A minibinder along the edge of a β-strand

The starting design was a 68-residue minibinder, modelled with its third strand paired against a strand of its target, Altered inheritance of mitochondria protein 1 from Hypocreales. Every structure and binding effect described here was computed, and none was measured.

Target sequence: MLSAIYRPRTLLLTRRAPIPPPRRPYTAPPRPQPSPPETPSMSPAEESIAERLRRVLHPTELLVRDVSGGCGSMYAIDIASPAFRGASILKQQRMVNAALGDVMRGWHGLQLNTRVSE

Starting binder sequence: QLIIELIEVNKDMFVFLVRRKKGSPPEVYSFKPSKEDLYLKGFSSEEKEKYYRYYRKKIIEMYKKQNQ

Folding the sequences together gives this model.
């Protein structure tokens, strides 16, 4: 009965790479950033509008953007302020208009989002 | 299916309340027609209809661009 002599396992055929488990340390995986860093270099006009709104309405969130392609004739404003507390949407819009005053004189339009903030 | 409602016409502005759908948070759009004669009196019924149609279409176009 020819017993299989001890055959050296060329087990090495299957190269075992015990060293590199392809595991990165579980340092925080990079999360996909949902939004690009919006660091708009605000134009002087946008900044002037924002500063006026900050002084009058003391917002907790404020974004001012020229949406007329740089012509300065239409703006989008997103503003959250405790000053809007108890005010209807229409009153909030009137409060923003009053704060802007003559700044709006040459504008063709305004897209406005207002919210009450705490 | 935008919901567009003209909520105020004052001396020089048309003010719209716009929602993307019923129950959505509203946005306010204000538009100033050309400044000729606007400071003296309000808009006639025909002028209100004309500017209402014009600005309503403009709002729809602006929302379509946002969806691209």
């Amino acid at each position: 009965m020819l017993s299989a002599i001890y055959r050296p396992r060329t087990l090495l055929l299957t190269r075992r790479a015990p060293i590199p488990p392809p595991r990165r340390p579980y340092t925080a995986p990079p999360r996909p950033q949902p939004s690009p860093p919006e660091t708009p270099s605000m134009s002087p006009a946008e900044e002037s509008i924002a500063e006026r709104l900050r002084r009058v309405l003391h917002p907790t969130e404020l974004l001012v953007r020229d949406v007329s392609g740089g012509c300065g004739s239409m703006y989008a404003i997103d503003i959250a302020s405790p000053a809007f507390r108890g005010a209807s949407i229409l009153k909030q819009q009137r409060m923003v208009n009053a704060a802007l005053g003559d700044v709006m004189r040459g504008w063709h339009g305004l897209q406005l989002n207002t919210r009450v903030s705490e | 299916q935008l919901i567009i409602e003209l909520i105020e016409v004052n001396k020089d502005m048309f003010v719209f309340l716009v929602r993307r759908k019923k129950g959505s948070p509203p946005e306010v759009y204000s538009f100033k027609p050309s400044k000729e004669d606007l400071y003296l009196k309000g808009f006639s019924s025909e002028e209100k209809e004309k500017y209402y149609r014009y600005y309503r279409k403009k709002i729809i176009e602006m929302y379509k661009k946002q969806n691209q």

Backbone hydrogen bonds joined the binder's V28, S30 and K32 to the target's L112, L110 and H108, respectively. Along that stretch, binder E27 rested against target N113, Y29 hydrogen-bonded to target Q111, S30 did the same with Q93, and F31 lay against M74. The binder also leaned on a target helix, with P26 on I89, I7 and E8 on L90, V15 and V28 on Q93, and a salt bridge from E8 to R94. Each variant carried changes to the binder and was compared with the parent sequence, meaning the best design up to that point.

The first variant, S30E, was strongly disfavored by the calculation. Serine had bonded to target Q93 from within the paired strand, whereas the glutamate variant could not be placed reliably on the target. That left no new contacts to explain the result.

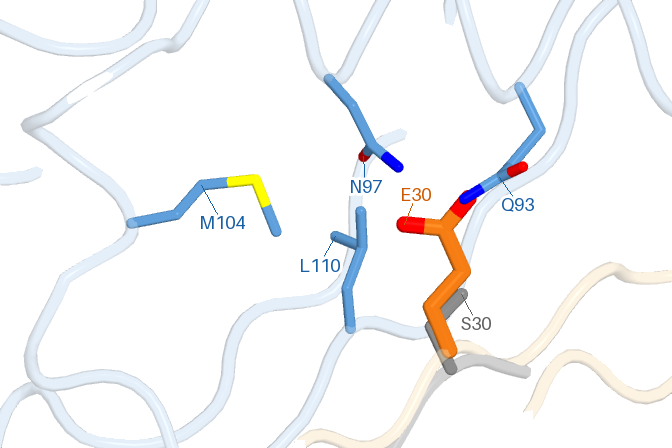
S30E overlaid on the parent's pose near target Q93, N97, M104 and L110, with the old side chain gray, the new one orange and target residues blue. These views use one predicted model apiece and draw its polar contacts as dashes; a bond that most other predictions lack is treated as absent in the text.

S30D was expected to be a much weaker binder. Again no dependable arrangement replaced the one in which serine met target Q93 and L110. Neither acidic residue suited this position in the starting sequence.

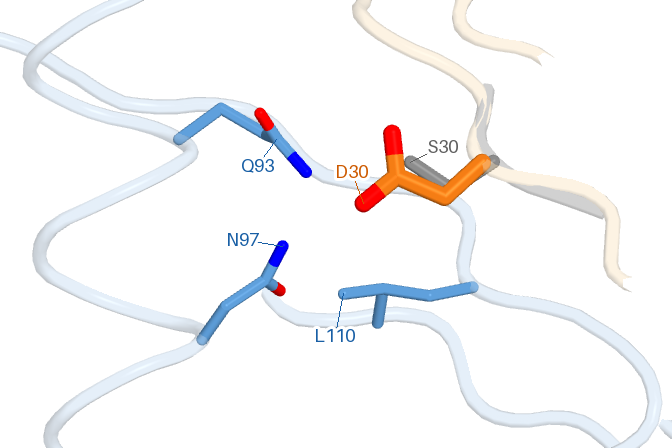
S30D overlaid on the parent's pose beside target Q93, N97 and L110.

The calculation strongly disfavored P26F+E27D. The loop proline had rested on target I89 and the neighboring glutamate on N113, but the variant's position was uncertain. Losing proline's rigidity or shortening the acid may have unsettled the start of the strand, though the two effects could not be separated.

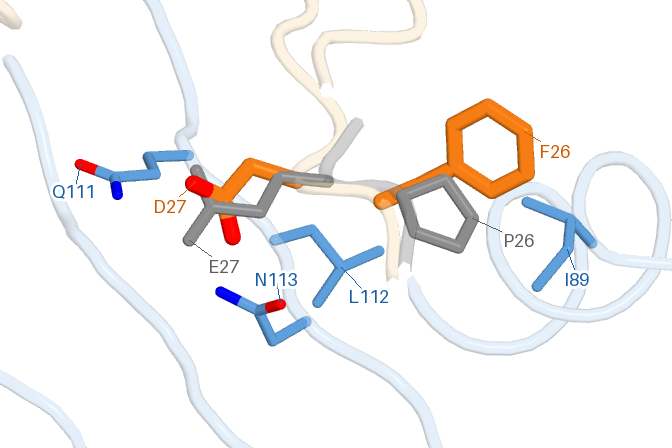
P26F+E27D overlaid on the parent's pose near target I89, Q111, L112 and N113.

K32F, in the loop just after the third strand, was favored. Lysine had hydrogen-bonded to the backbone of target M104 and leaned on H108. Phenylalanine gave up the M104 bond but spread across target W107, H108 and G109, keeping the backbone bond to H108. Broader coverage by a flat ring probably outweighed the losses, which included binder E8's contact with target L90. This variant became the parent sequence.

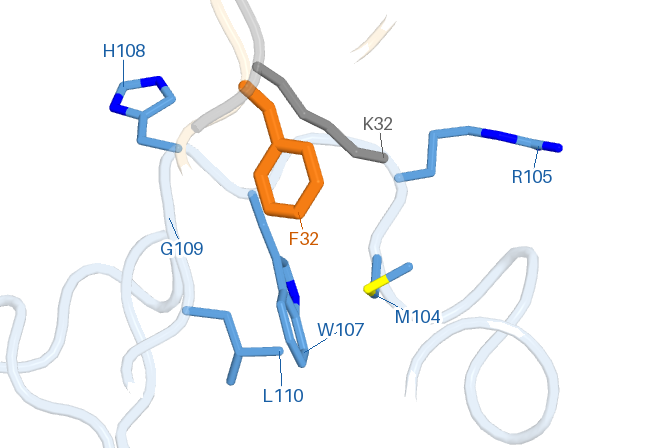
K32F with target M104, R105, W107, H108, G109 and L110.

With F31I, the design was expected to be a weaker binder. The ring had lain against target M74, while isoleucine only grazed H108 and G109. Target Q111 also exchanged its hydrogen bond with binder Y29 for bonds with E27 and Y63. Aromatic rings pair well with methionine, and the smaller side chain apparently could not fill that role.

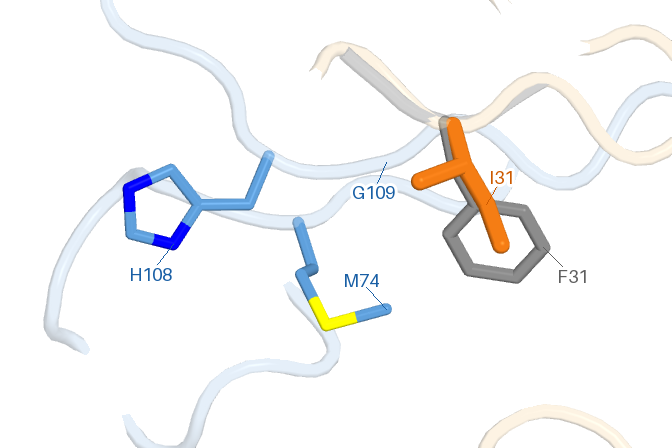
F31I with target M74, H108 and G109.

Y29K was strongly disfavored. Lysine still lay against target Q111 but lacked tyrosine's hydrogen bond to it. Although some packing was gained elsewhere, binder F31 and M62 both lost touch with target M74, suggesting that the tyrosine also helped seat the surrounding interface.

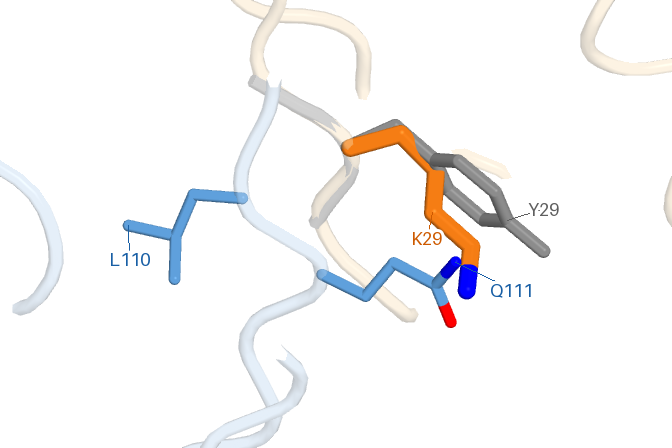
Y29K near target L110 and Q111, with the parent overlaid on the variant's pose.

The calculation disfavored F32L. Leucine kept the backbone bond and packing with target H108 but no longer covered W107 or G109. Hydrophobic character alone seemed insufficient to replace the ring's broad face.

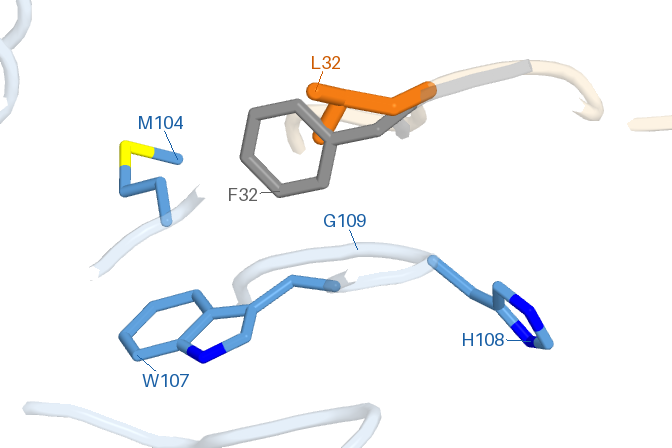
F32L near target M104, W107, H108 and G109, with the parent overlaid on the variant's pose.

S30Q was expected to be a stronger binder. Glutamine preserved serine's hydrogen bond to target Q93 and the backbone pairing with L110, added a hydrogen bond to N97, and settled against Q93 and L110. Its length and terminal amide plausibly let it tie the paired strands more closely to the target helix. The change joined K32F in the parent sequence.

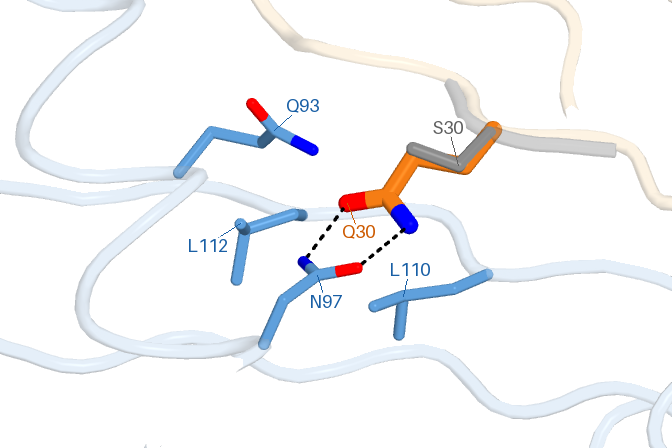
S30Q with target Q93, N97, L110 and L112.

Q30N, which shortened that side chain by one carbon, was strongly disfavored. Asparagine bonded to target Q93 and the L110 backbone but no longer reached N97. The binder shifted, losing P26's contact with target I89 and the hydrogen bonds from E27 to N113 and Y29 to Q111. Since the amide was retained, reach was the likely difference.

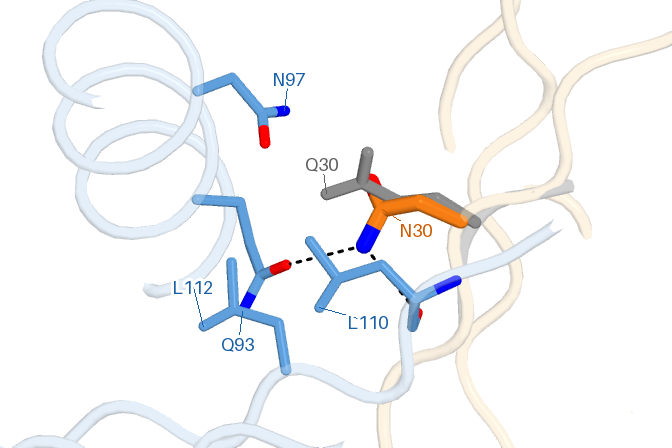
Q30N with target Q93, N97, L110 and L112.

Q30F was expected to bind more weakly than the parent sequence. The ring fitted against target Q93, N97, L110 and L112, and binder E8 picked up a hydrogen bond to Q93. However, glutamine's side-chain bonds to Q93 and N97 were gone, and extra packing apparently did not compensate beside these polar residues.

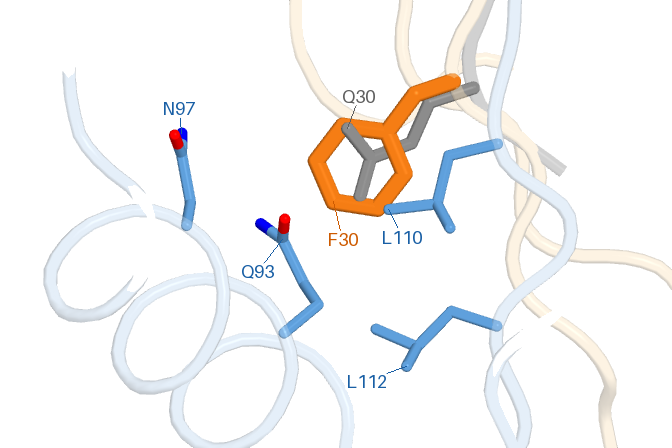
Q30F with target Q93, N97, L110 and L112.

The calculation strongly disfavored F31D. Aspartate lost the ring's contact with target M74 and merely brushed H108. The binder moved, breaking the hydrogen bonds from its E27 and Y29 to target N113 and Q111. A short, charged group seemed an even poorer partner for methionine than isoleucine had been.

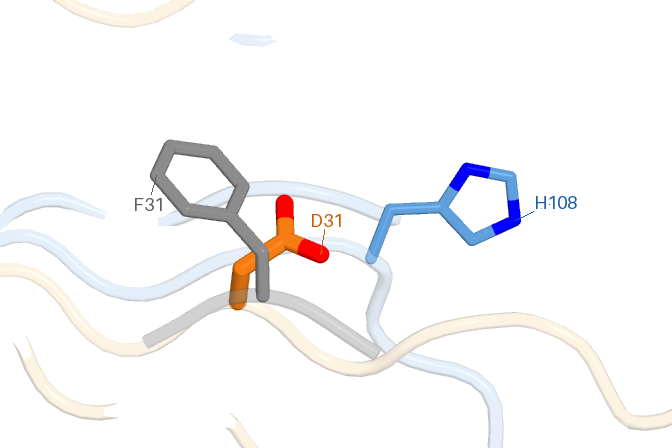
F31D near target H108, with the parent overlaid on the variant's pose.

S24E+Q30F was disfavored. Loop position 24 had no lasting contact with the target before or after, and F30 again traded hydrogen bonds to target Q93 and N97 for packing. The pose shifted, costing binder E27 its bond to N113 and binder M62 its contact with M74. The outcome resembled that of Q30F alone, with no sign of a rescue by S24E.

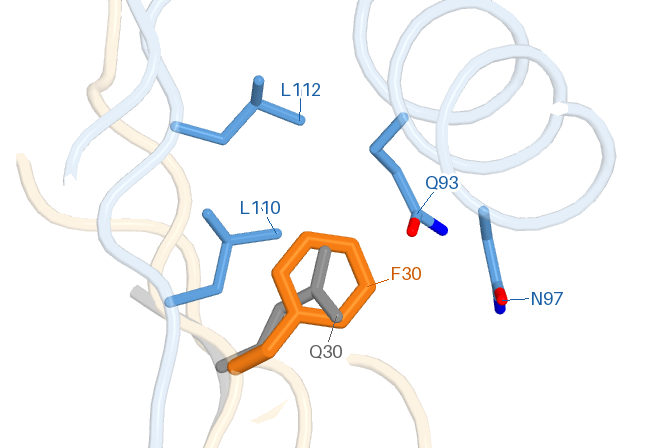
Q30F in the S24E+Q30F variant, with target Q93, N97, L110 and L112.

E8F+F32R was expected to be a much weaker binder. On the first strand, F8 gave up the salt bridge to target R94 and found no steady partner. R32 held on to target H108 without covering W107 or G109. The binder also shifted, and its Q30 and M62 lost their packing against Q93 and M74. Either change could have contributed.

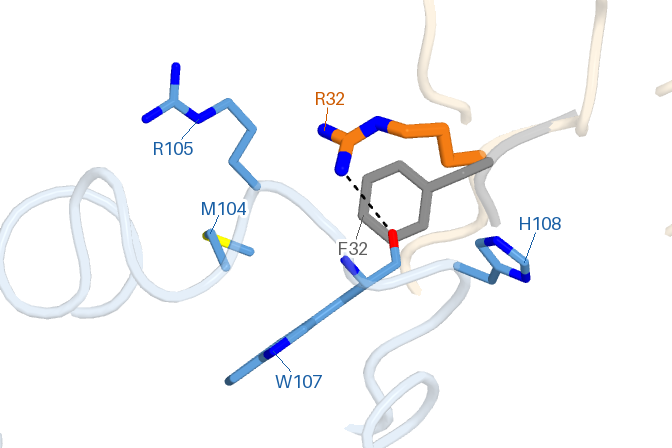
F32R in the E8F+F32R variant near target M104, R105, W107 and H108, with the parent overlaid on the new pose.

E27S+F32R was favored by the calculation. Serine kept the hydrogen bond to target N113, though not glutamate's packing. This time arginine bonded to the backbone of target M104, R105 and W107, while the backbone pairing with H108 held. Its guanidinium group can donate hydrogen bonds in several directions, which plausibly suited the carbonyls of this loop. Elsewhere, binder K58 gained contact with target M74, and Q30 lost its packing against Q93. Neither change was tested alone, and the contrast with E8F+F32R suggested that arginine's fit depended on the rest of the interface. Both changes entered the parent sequence.

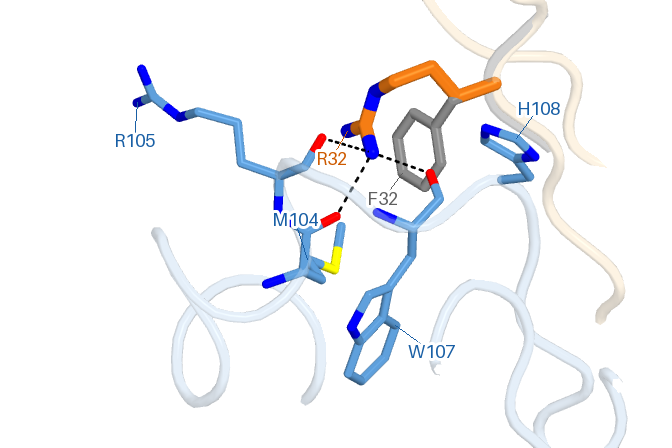
F32R in the E27S+F32R variant near target M104, R105, W107 and H108, with the parent overlaid on the new pose.

Q30E+K58E was neither favored nor disfavored. E30 kept glutamine's hydrogen bonds to target Q93 and N97 and rested against Q93. In the binder's helix, position 58 traded contact with target M74 for a hydrogen bond to H108. Glutamate at position 30, so poorly received in the starting design, was tolerated in this setting.

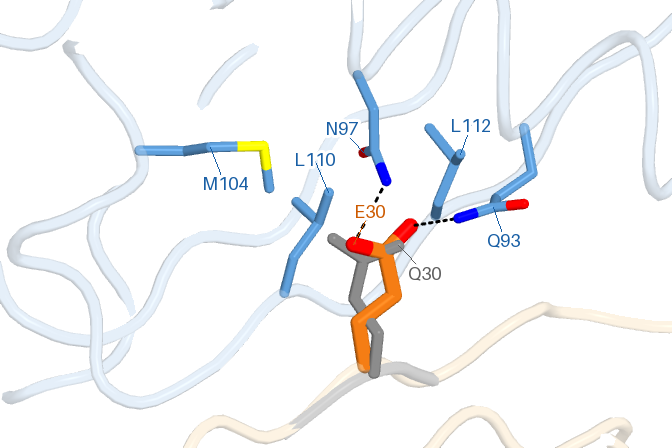
Q30E in the Q30E+K58E variant, with target Q93, N97, M104, L110 and L112.

Q30E+S44T was expected to bind about as well as the parent sequence. E30 again bonded to target Q93 and N97, while loop position 44 made no persistent contact as either residue. Tolerance of E30 therefore did not require K58E, and perhaps came from the changes already made at positions 27 and 32. Neither Q30E variant was carried forward.

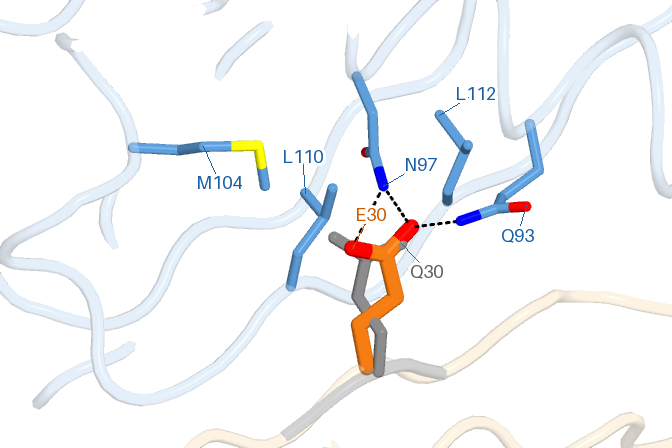
Q30E in the Q30E+S44T variant, with target Q93, N97, M104, L110 and L112.

The best design overall differed from the start by E27S+S30Q+K32R. It was expected to be a much stronger binder than the starting design, and its interface was predicted with confidence.

Final binder sequence: QLIIELIEVNKDMFVFLVRRKKGSPPSVYQFRPSKEDLYLKGFSSEEKEKYYRYYRKKIIEMYKKQNQ

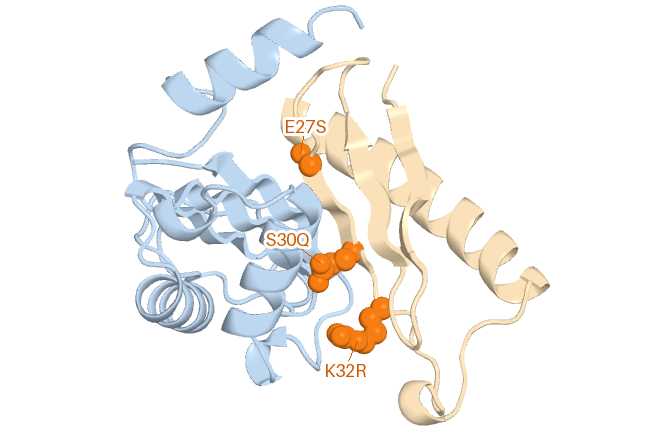
The whole final complex, with the target pale blue, the binder pale orange and the side chains of E27S+S30Q+K32R as orange spheres.

For this target, the predictions favored a binder strand paired with the backbone of H108, L110 and L112, with side chains matched to each neighboring patch. Binder position 29 did best with tyrosine bonding to target Q111, and position 31 with phenylalanine against M74. Position 30 called for a polar side chain long enough to reach both Q93 and N97, namely glutamine or, in the improved background, glutamate. Position 32 did best when it engaged the target loop around W107 broadly, through a phenylalanine ring or through arginine's bonds to the backbone. Arginine was favored in the company of serine at position 27, which kept the bond to target N113, and with binder E8's salt bridge to R94 intact.

The predictions argued against asparagine, aspartate or phenylalanine at binder position 30, lysine at 29, isoleucine or aspartate at 31, and leucine in place of the ring at 32. They also disfavored the paired changes that removed the binder's P26 or E8, both of which touched the target helix.